# Nanobody variants against sugar fermentation stimulation protein B

The target is sugar fermentation stimulation protein B.

Target sequence: MKNQFVDWHSADIIAALRKKGTSLAAVSRSAGLSSSTLANALSRPWPKGERLIAEALGIDPWVIWPSRYHDPVTHEFIDRRRSIRQR

Starting nanobody (both chains are numbered sequentially, without an antibody scheme): EVQLLESGGGEVQPGGSLRLSCAASGFTDDIIAESWYRQAPGKQREWVSVILSSGIYDYAESVKGRFTISRDNAKNTLYLQMSSLRAEDTAVYYCARLWMPSKGLPWISWGQGTLVTVKP

Here is the predicted structure of the unmutated complex.
């Protein structure tokens, strides 16, 4: 595959938040979560946590985690911010 | 227009050493972090090391003690000194730069990569 979707590493995400004058813990608390909860978005897919981090940086979540928002074979965009609820 | 250009890749025997370089140009705004990633055949690109603008650095566990990241600000060049190389270190190595090119929106720019092959 020529267009590999490469996610930012947690070190880069943390550095970017620090450059914006904040932190994962601060963003987590501002969202009403425990200080440590938002770090889970760094480890595994979690659309709400991803949105909170991305909003703190001022960018879209698929800029940070393109692999979580694109099909790995077809490269089709998957908007995981929206859920189609079971009817 | 920004550019990152990696060099220093090649073939080496197990236990050998290589030094990778990444020359940067065109970055006029805040630099946040400079990183090395690598991609082995058939695998996803993985993080190897970072050095922050503050000077703090870190490494993936698989390379700790064997690789050293450094920066020469006068030459605007990032280095990765690799020693005790193993077959599993065979990959294309990419440098990346996290920076803020406009209005405070962070972005990662990538180089083209340099191939490191560790052969028995």
């Amino acid at each position: 595959m020529k267009n590999q979707f490469v996610d930012w590493h947690s070190a880069d995400i943390i550095a970017a938040l620090r450059k914006k004058g904040t932190s994962l813990a601060a963003v987590s608390r501002s969202a009403g979560l425990s200080s440590s909860t938002l770090a889970n978005a760094l480890s595994r897919p979690w659309p709400k946590g991803e949105r909170l981090i991305a909003e703190a940086l001022g960018i879209d979540p698929w800029v940070i985690w393109p692999s979580r928002y694109h099909d790995p074979v077809t490269h089709e965009f998957i908007d995981r911010r929206r859920s189609i609820r079971q009817r | 227009e920004v550019q990152l250009l990696e060099s220093g890749g090649g073939e080496v025997q197990p236990g050998g050493s290589l030094r990778l370089s990444c020359a940067a140009s065109g970055f006029t705004d805040d630099i946040i972090a400079e990183s090395w990633y690598r991609q082995a055949p058939g695998k996803q690109r993985e993080w190897v090391s970072v050095i922050l603008s503050s000077g703090i650095y870190d490494y993936a566990e698989s390379v700790k003690g064997r690789f050293t990241i450094s920066r020469d600000n006068a030459k605007n060049t990032l280095y990765l000194q690799m020693s005790s190389l193993r077959a599993e270190d065979t990959a294309v190595y990419y440098c990346a730069r996290l920076w803020m090119p406009s209005k405070g929106l962070p972005w990662i720019s990538w180089g083209q990569g340099t191939l490191v092959t560790v052969k028995p």

Every structure and binding outcome described here is computed rather than measured.

## Round 1: G104W

For the G104W variant, predicted binding to the target deteriorates. In the starting design, G104 in CDR3 makes a backbone hydrogen bond to target K20. With tryptophan there, the binder cannot be placed reliably, perhaps because the loop accommodates a bulky ring poorly. The starting design remains the reference, the best design so far and the basis for the next change.

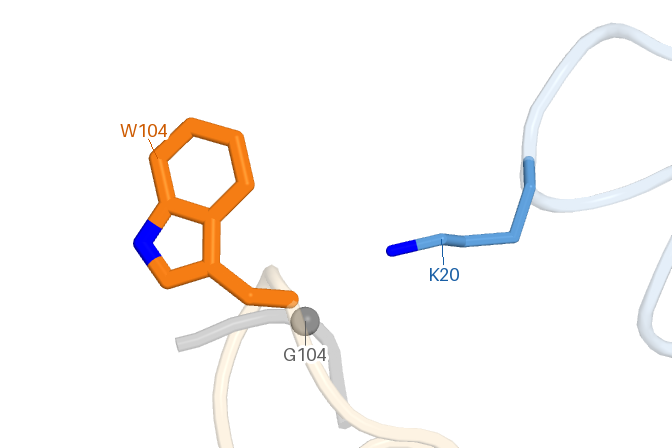
G104W near target K20, with the old side chain in gray, the new one in orange and the target in blue. The close-ups each come from a single predicted structure, whose polar contacts are dashed; some don't hold up in repeat predictions, and the text doesn't count them.

## Round 2: V50Y and L105K

Modelled binding after V50Y and L105K improves greatly. In CDR2, V50 only grazes target A11 and D12, whereas the longer tyrosine rests against A11. In CDR3, L105 lies against target G58 and I59, while lysine only brushes these two and L57. Binder I32 also loses its contact with target A16, and binder L52 loosens from target A15.

Tyrosine may fill space that valine cannot reach, and lysine may suit a partly exposed position, but this round cannot divide the credit. Both changes enter the reference.

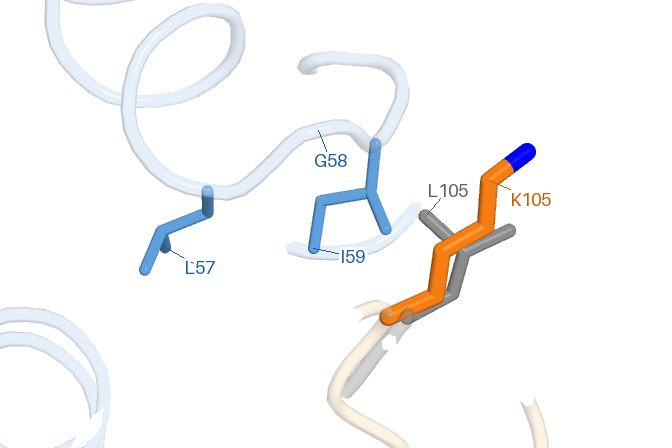
L105K beside target L57, G58 and I59.

## Round 3: G104W and I108L

The variant with G104W and I108L is predicted to lose much of its affinity. Both CDR3 positions keep their contacts: W104 has the backbone hydrogen bond to target K20, and L108 meets target W8 as isoleucine does. Nearby, however, binder M100 loses contact with K20. Round 1 makes the tryptophan a suspect, though a cost from leucine cannot be excluded. Neither change is kept.

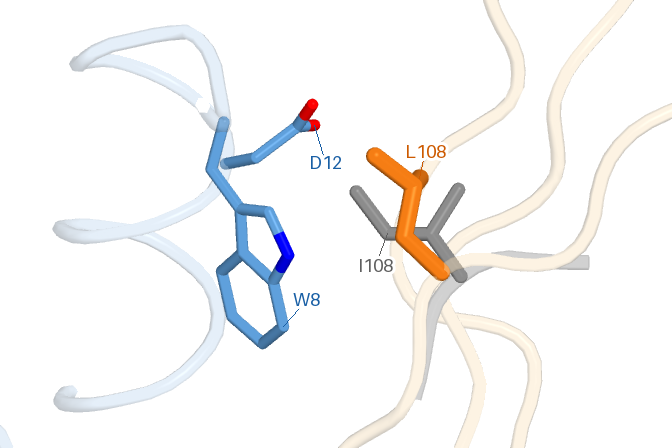
I108L with target W8 and D12.

## Round 4: G104I and P106I

With G104I and P106I, binding is expected to deteriorate sharply. In the reference, G104 bonds through its backbone to target K20, and P106 nestles among target W8, A16, L57 and I59. The variant has no dependable bound arrangement. Glycine and proline both strongly influence backbone shape, so two branched side chains may distort CDR3 even though they are hydrophobic. The reference stands.

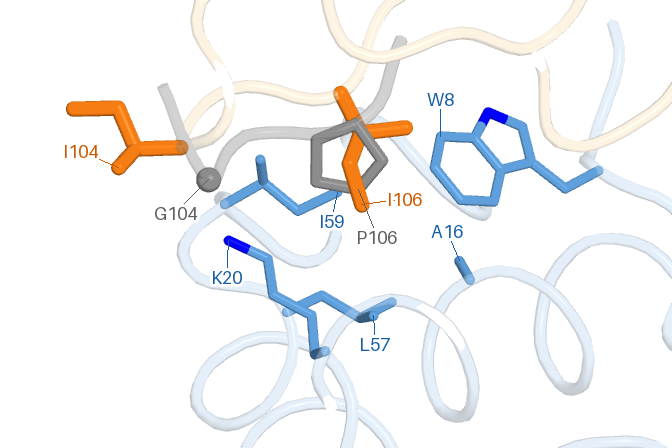
G104I and P106I with target W8, A16, K20, L57 and I59.

## Round 5: L98M and P106V

Computed binding after L98M and P106V is far weaker. L98 in CDR3 normally sits against target W8 and D12, and binder P106 also touches W8, so both changes affect the packing around one aromatic ring. Disturbing that fit is a plausible cause, but the variant's placement is too uncertain to show new contacts or to single out either change. Both are dropped.

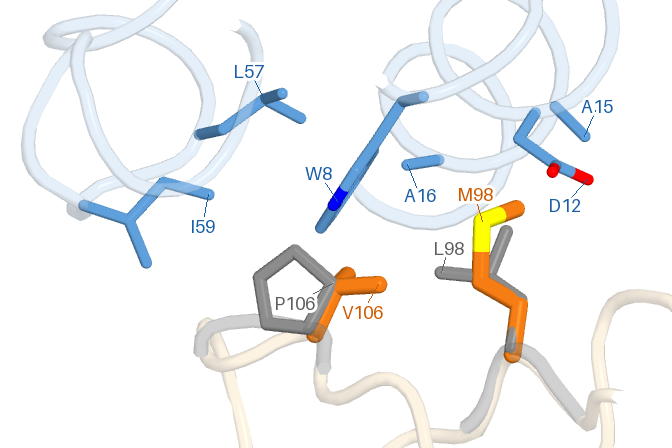
L98M and P106V, with the variant laid onto the reference pose, near target W8, D12, A15, A16, L57 and I59.

## Round 6: M100R and P101L

The variant carrying M100R and P101L loses a great deal of predicted affinity. M100 in CDR3 lies along target K19 and K20, while its neighbour P101 has no consistent target contact. No trustworthy complex emerges for the variant. Arginine may be repelled by the two lysines, and removing proline may loosen the loop. The reference keeps M100 and P101.

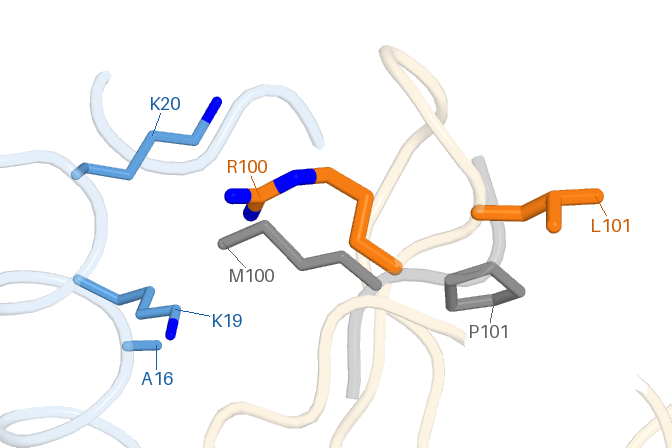
M100R and P101L near target A16, K19 and K20.

## Round 7: K105Q

For the K105Q variant, modelled binding deteriorates severely. K105 in CDR3 only skims target L57, G58 and I59, yet with glutamine the binder has no well-defined position on the target. Those light contacts do not explain so large an effect. The positive charge could matter beyond direct contact, and K105 stays.

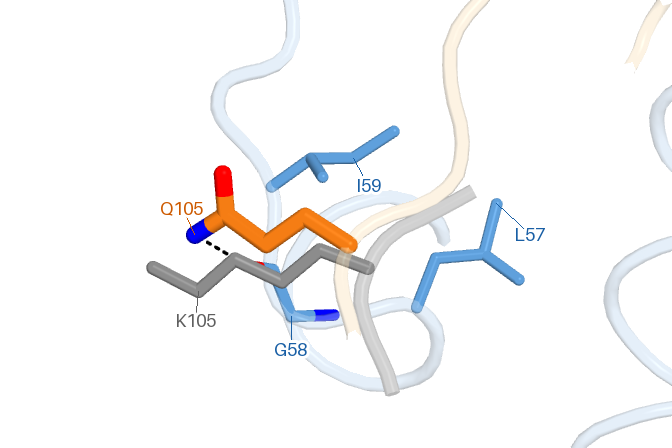
K105Q beside target L57, G58 and I59.

## Round 8: M100R

Predicted binding after M100R alone falls steeply, so this change is damaging even without P101L. Methionine offers an uncharged, flexible surface that can lie along the hydrocarbon stems of target K19 and K20. Arginine would bring a positive charge to the same spot. Repulsion fits both this round and round 6, but remains an inference because neither variant yields a reliable complex. M100 is retained.

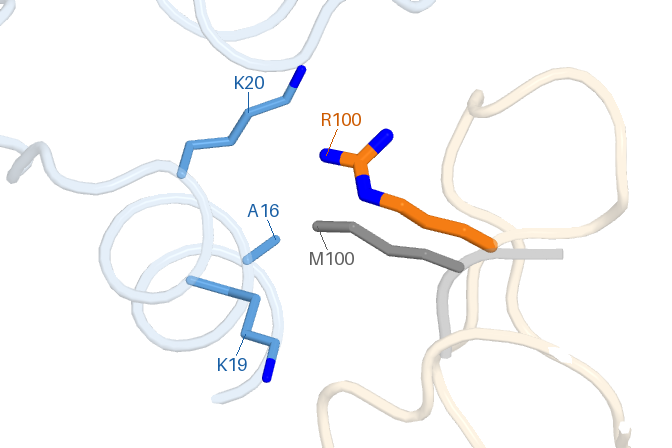
M100R near target A16, K19 and K20.

## Round 9: A33S

The A33S variant gains predicted affinity. A33 in CDR1 scarcely reaches target D12, whereas serine forms a hydrogen bond with it. The added hydroxyl appears to give this helix carboxylate a partner at little cost in space. Two other contacts appear as well, binder I32 with target A16 and binder Y50 with target H9. A33S joins the reference.

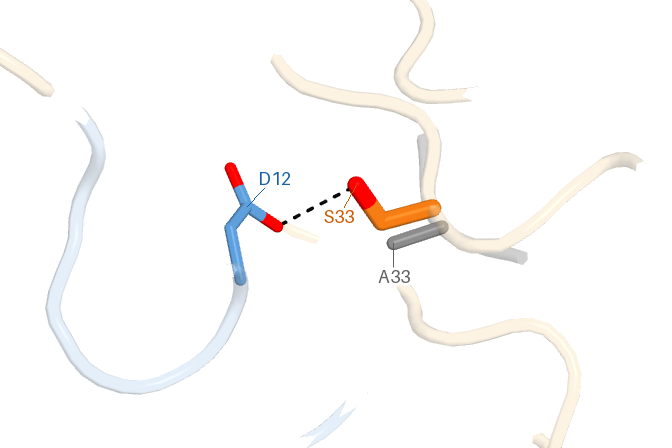
A33S next to target D12.

## Round 10: Y50V and W107Y

With Y50V and W107Y, binding is expected to weaken. Y50 rests against target H9 and A11, and the return to valine leaves only glancing contact with A11 and D12. In CDR3, W107 leans on target V63, while the smaller tyrosine finds no lasting partner. Each change removes packing by a large aromatic side chain, so either or both could be responsible. Neither is carried forward.

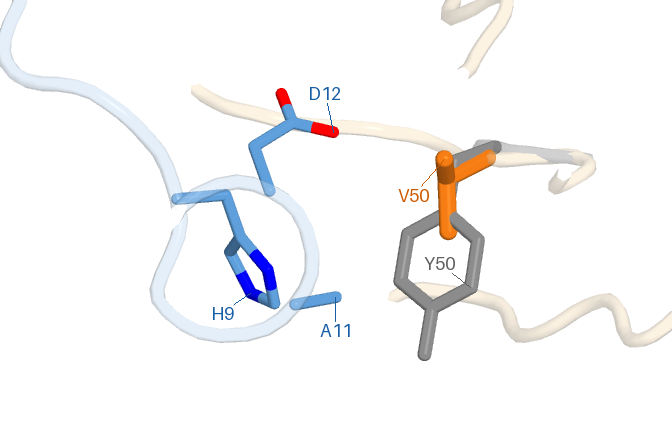
Y50V with target H9, A11 and D12.

## Round 11: D30W

Computed binding after D30W deteriorates. D30 in CDR1 forms a salt bridge with target K19 in the starting design, though it makes only marginal contact in the current reference. Tryptophan does settle against K19, but added contact is not enough. Losing a negative charge near the lysine, or exposing a large ring to solvent, may outweigh it. D30 stays.

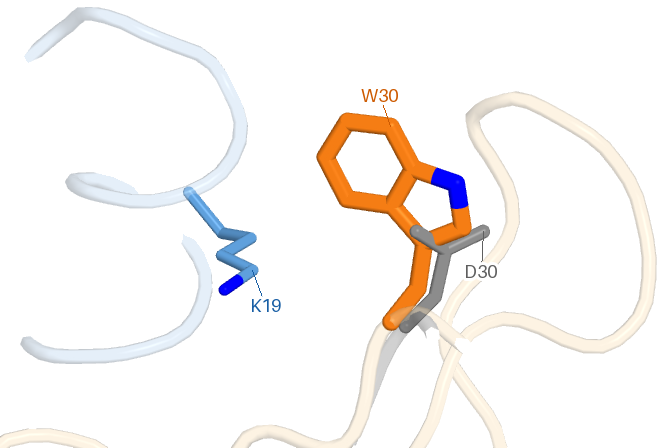
D30W beside target K19.

## Round 12: S54T

The S54T variant keeps about the same predicted affinity. Neither serine nor threonine at this CDR2 position makes sustained contact with the target, so the extra methyl group presumably has little to gain or disturb. The reference keeps S54.

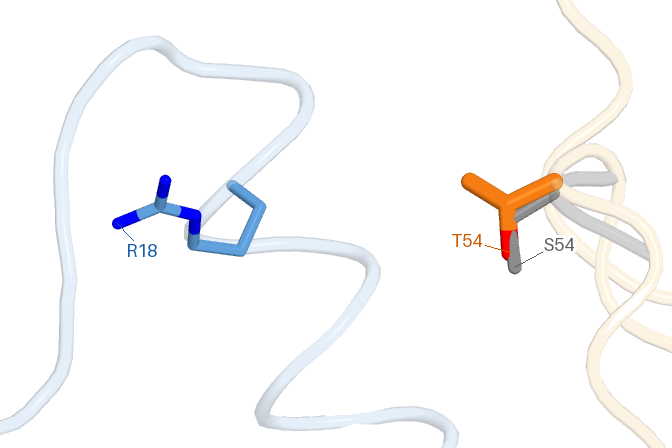
S54T shown with target R18.

## Round 13: S54D

For the S54D variant, modelled binding is essentially unchanged. Target R18 is in the vicinity, but aspartate, like serine, forms no stable contact with it or any other target residue. Together with round 12, this suggests that position 54 tolerates small polar side chains without contributing much. The change is not adopted.

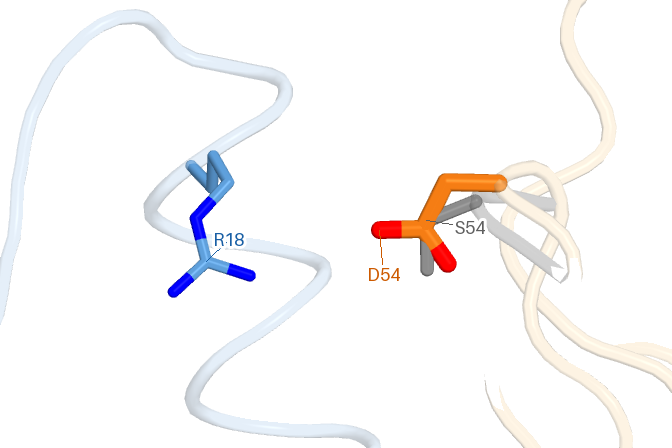
S54D shown with target R18.

## Round 14: L52Q and P106D

Predicted binding after L52Q and P106D weakens. L52 in CDR2 only brushes target D12 and A15, and glutamine adds a hydrogen bond to the backbone of target A11. Aspartate at 106, however, gives up all of proline's contacts with target W8, A16, L57 and I59.

The wider interface shifts too. Binder I31 and R45 gain backbone hydrogen bonds to target K19 and Q4, respectively, and binder W107 moves from target V63 to W8. Binder G104 loses its bond to target K20, and binder K105 loses contact with target I59. A charge that suits the hydrophobic patch poorly is a likely cause, although the two changes are not separated. Both are discarded.

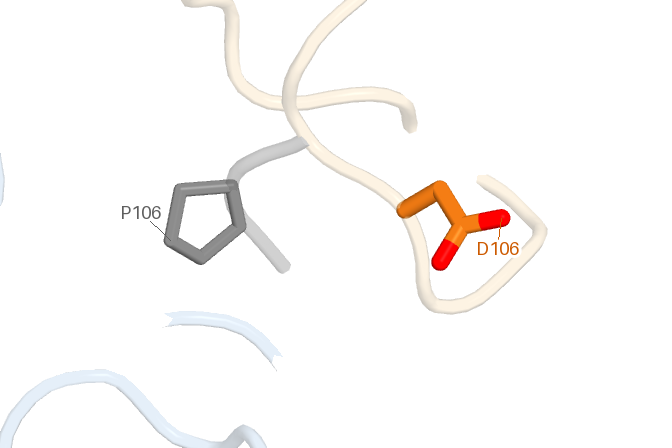
P106D, with the old binder laid onto the new pose and no target residue close enough to draw.

## Round 15: I31F

The I31F variant is predicted to gain affinity. Neither isoleucine nor phenylalanine at this CDR1 position touches the target consistently, and the only contact difference is that binder I32 no longer meets target A16. The contacts do not explain the gain, though an effect on loop shape is possible. I31F becomes part of the reference.

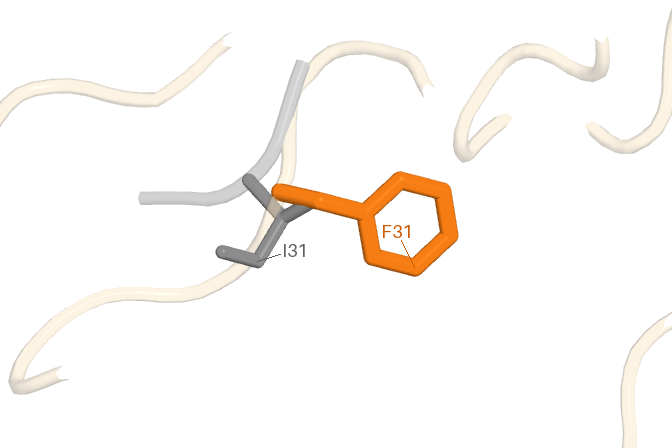
I31F, with no target residue close enough to draw.

## Round 16: I108Y

For the I108Y variant, computed binding deteriorates. Tyrosine preserves isoleucine's contact with target W8 and adds a hydrogen bond to target D12, while binder I32 regains target A16. The neighbouring binder W107, however, comes away from target V63. The larger ring may shift this end of CDR3, at a cost that the new hydrogen bond does not repay. I108 is retained.

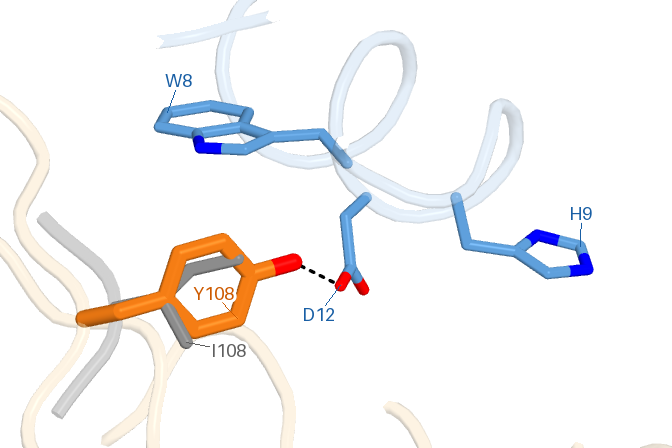
I108Y with target W8, H9 and D12.

## Round 17: G104D

Modelled binding after G104D remains comparable. Aspartate keeps the backbone hydrogen bond to target K20 and adds a salt bridge to it, and binder K105 gains contact with target G58. An exposed salt bridge often yields little because both charges must shed water, which may apply here. Position 104 evidently does not require glycine, although tryptophan suits it poorly. The reference keeps G104.

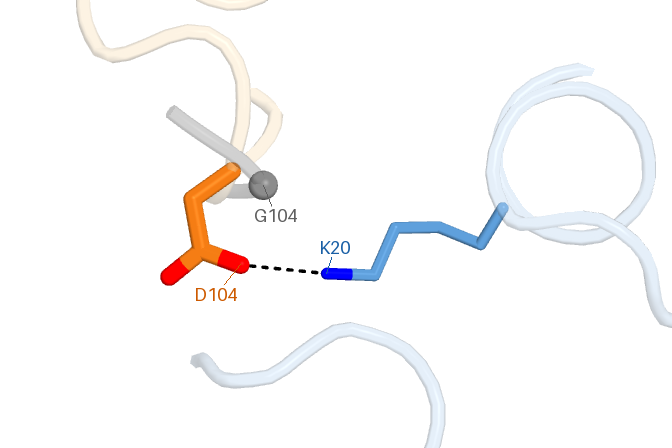
G104D beside target K20.

## Round 18: P106F

The P106F variant loses predicted affinity. Phenylalanine still contacts target W8, A16 and L57, but leaves I59 and extends to K19 and K20. Meanwhile, target K20 loses both its contact with binder M100 and its hydrogen bond to the binder G104 backbone. The ring seems to reach more of the target by displacing its own neighbours, which compact proline does not do. P106 stays.

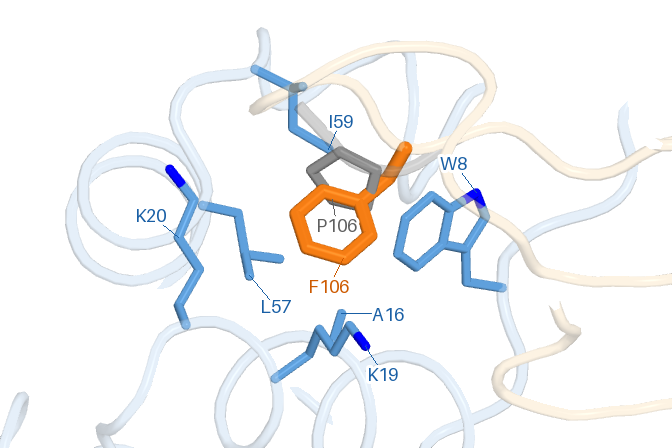
P106F among target W8, A16, K19, K20, L57 and I59.

## The final design

The best design overall is the reference from round 15, which carries I31F, A33S, V50Y and L105K. It is predicted to bind far better than the starting design, and its interface is modelled with confidence.

Final sequence: EVQLLESGGGEVQPGGSLRLSCAASGFTDDFISESWYRQAPGKQREWVSYILSSGIYDYAESVKGRFTISRDNAKNTLYLQMSSLRAEDTAVYYCARLWMPSKGKPWISWGQGTLVTVKP

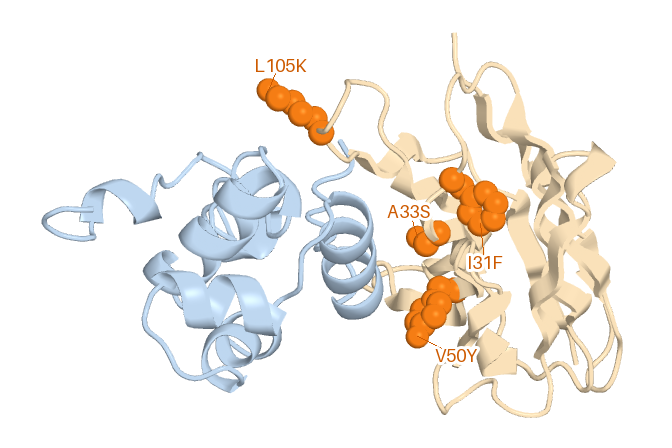
The whole final complex, with the target in pale blue, the binder in pale orange and the side chains that differ from the start as orange spheres.

## What this target wants from a binder

The predictions favor a closely fitted, hydrophobic CDR3. Binder L98, P106 and I108 gather around target W8, P106 also meets target A16, L57 and I59, and binder W107 covers target V63. Every variant that replaces P106 fares worse, although only phenylalanine is tested alone. Beside target K19 and K20, the favored binder residues are uncharged M100 and glycine or aspartate at 104, whose backbone bonds to K20. At 105, which contacts target I59 in the final model, lysine is strongly preferred to glutamine.

In the other loops, the predictions favor a small hydrogen-bond donor at 33 for target D12. Tyrosine at 50, against target H9 and A11, also looks useful, though it is only tested in paired changes. Phenylalanine is preferred to isoleucine at 31 without a clear structural reason.

Several unvaried binder residues complete the interface. I32 meets target A15 and K19. In the framework, Y37, R45 and W110 surround target V6, W47 lies against target H9, and Y94 hydrogen-bonds to target K2.

The predictions argue against arginine at 100, tryptophan at 30 or 104, and larger aromatic rings at 106 or 108. An added hydrogen bond or salt bridge is no guarantee of better predicted binding, especially when neighbouring CDR3 residues lose their contacts in exchange.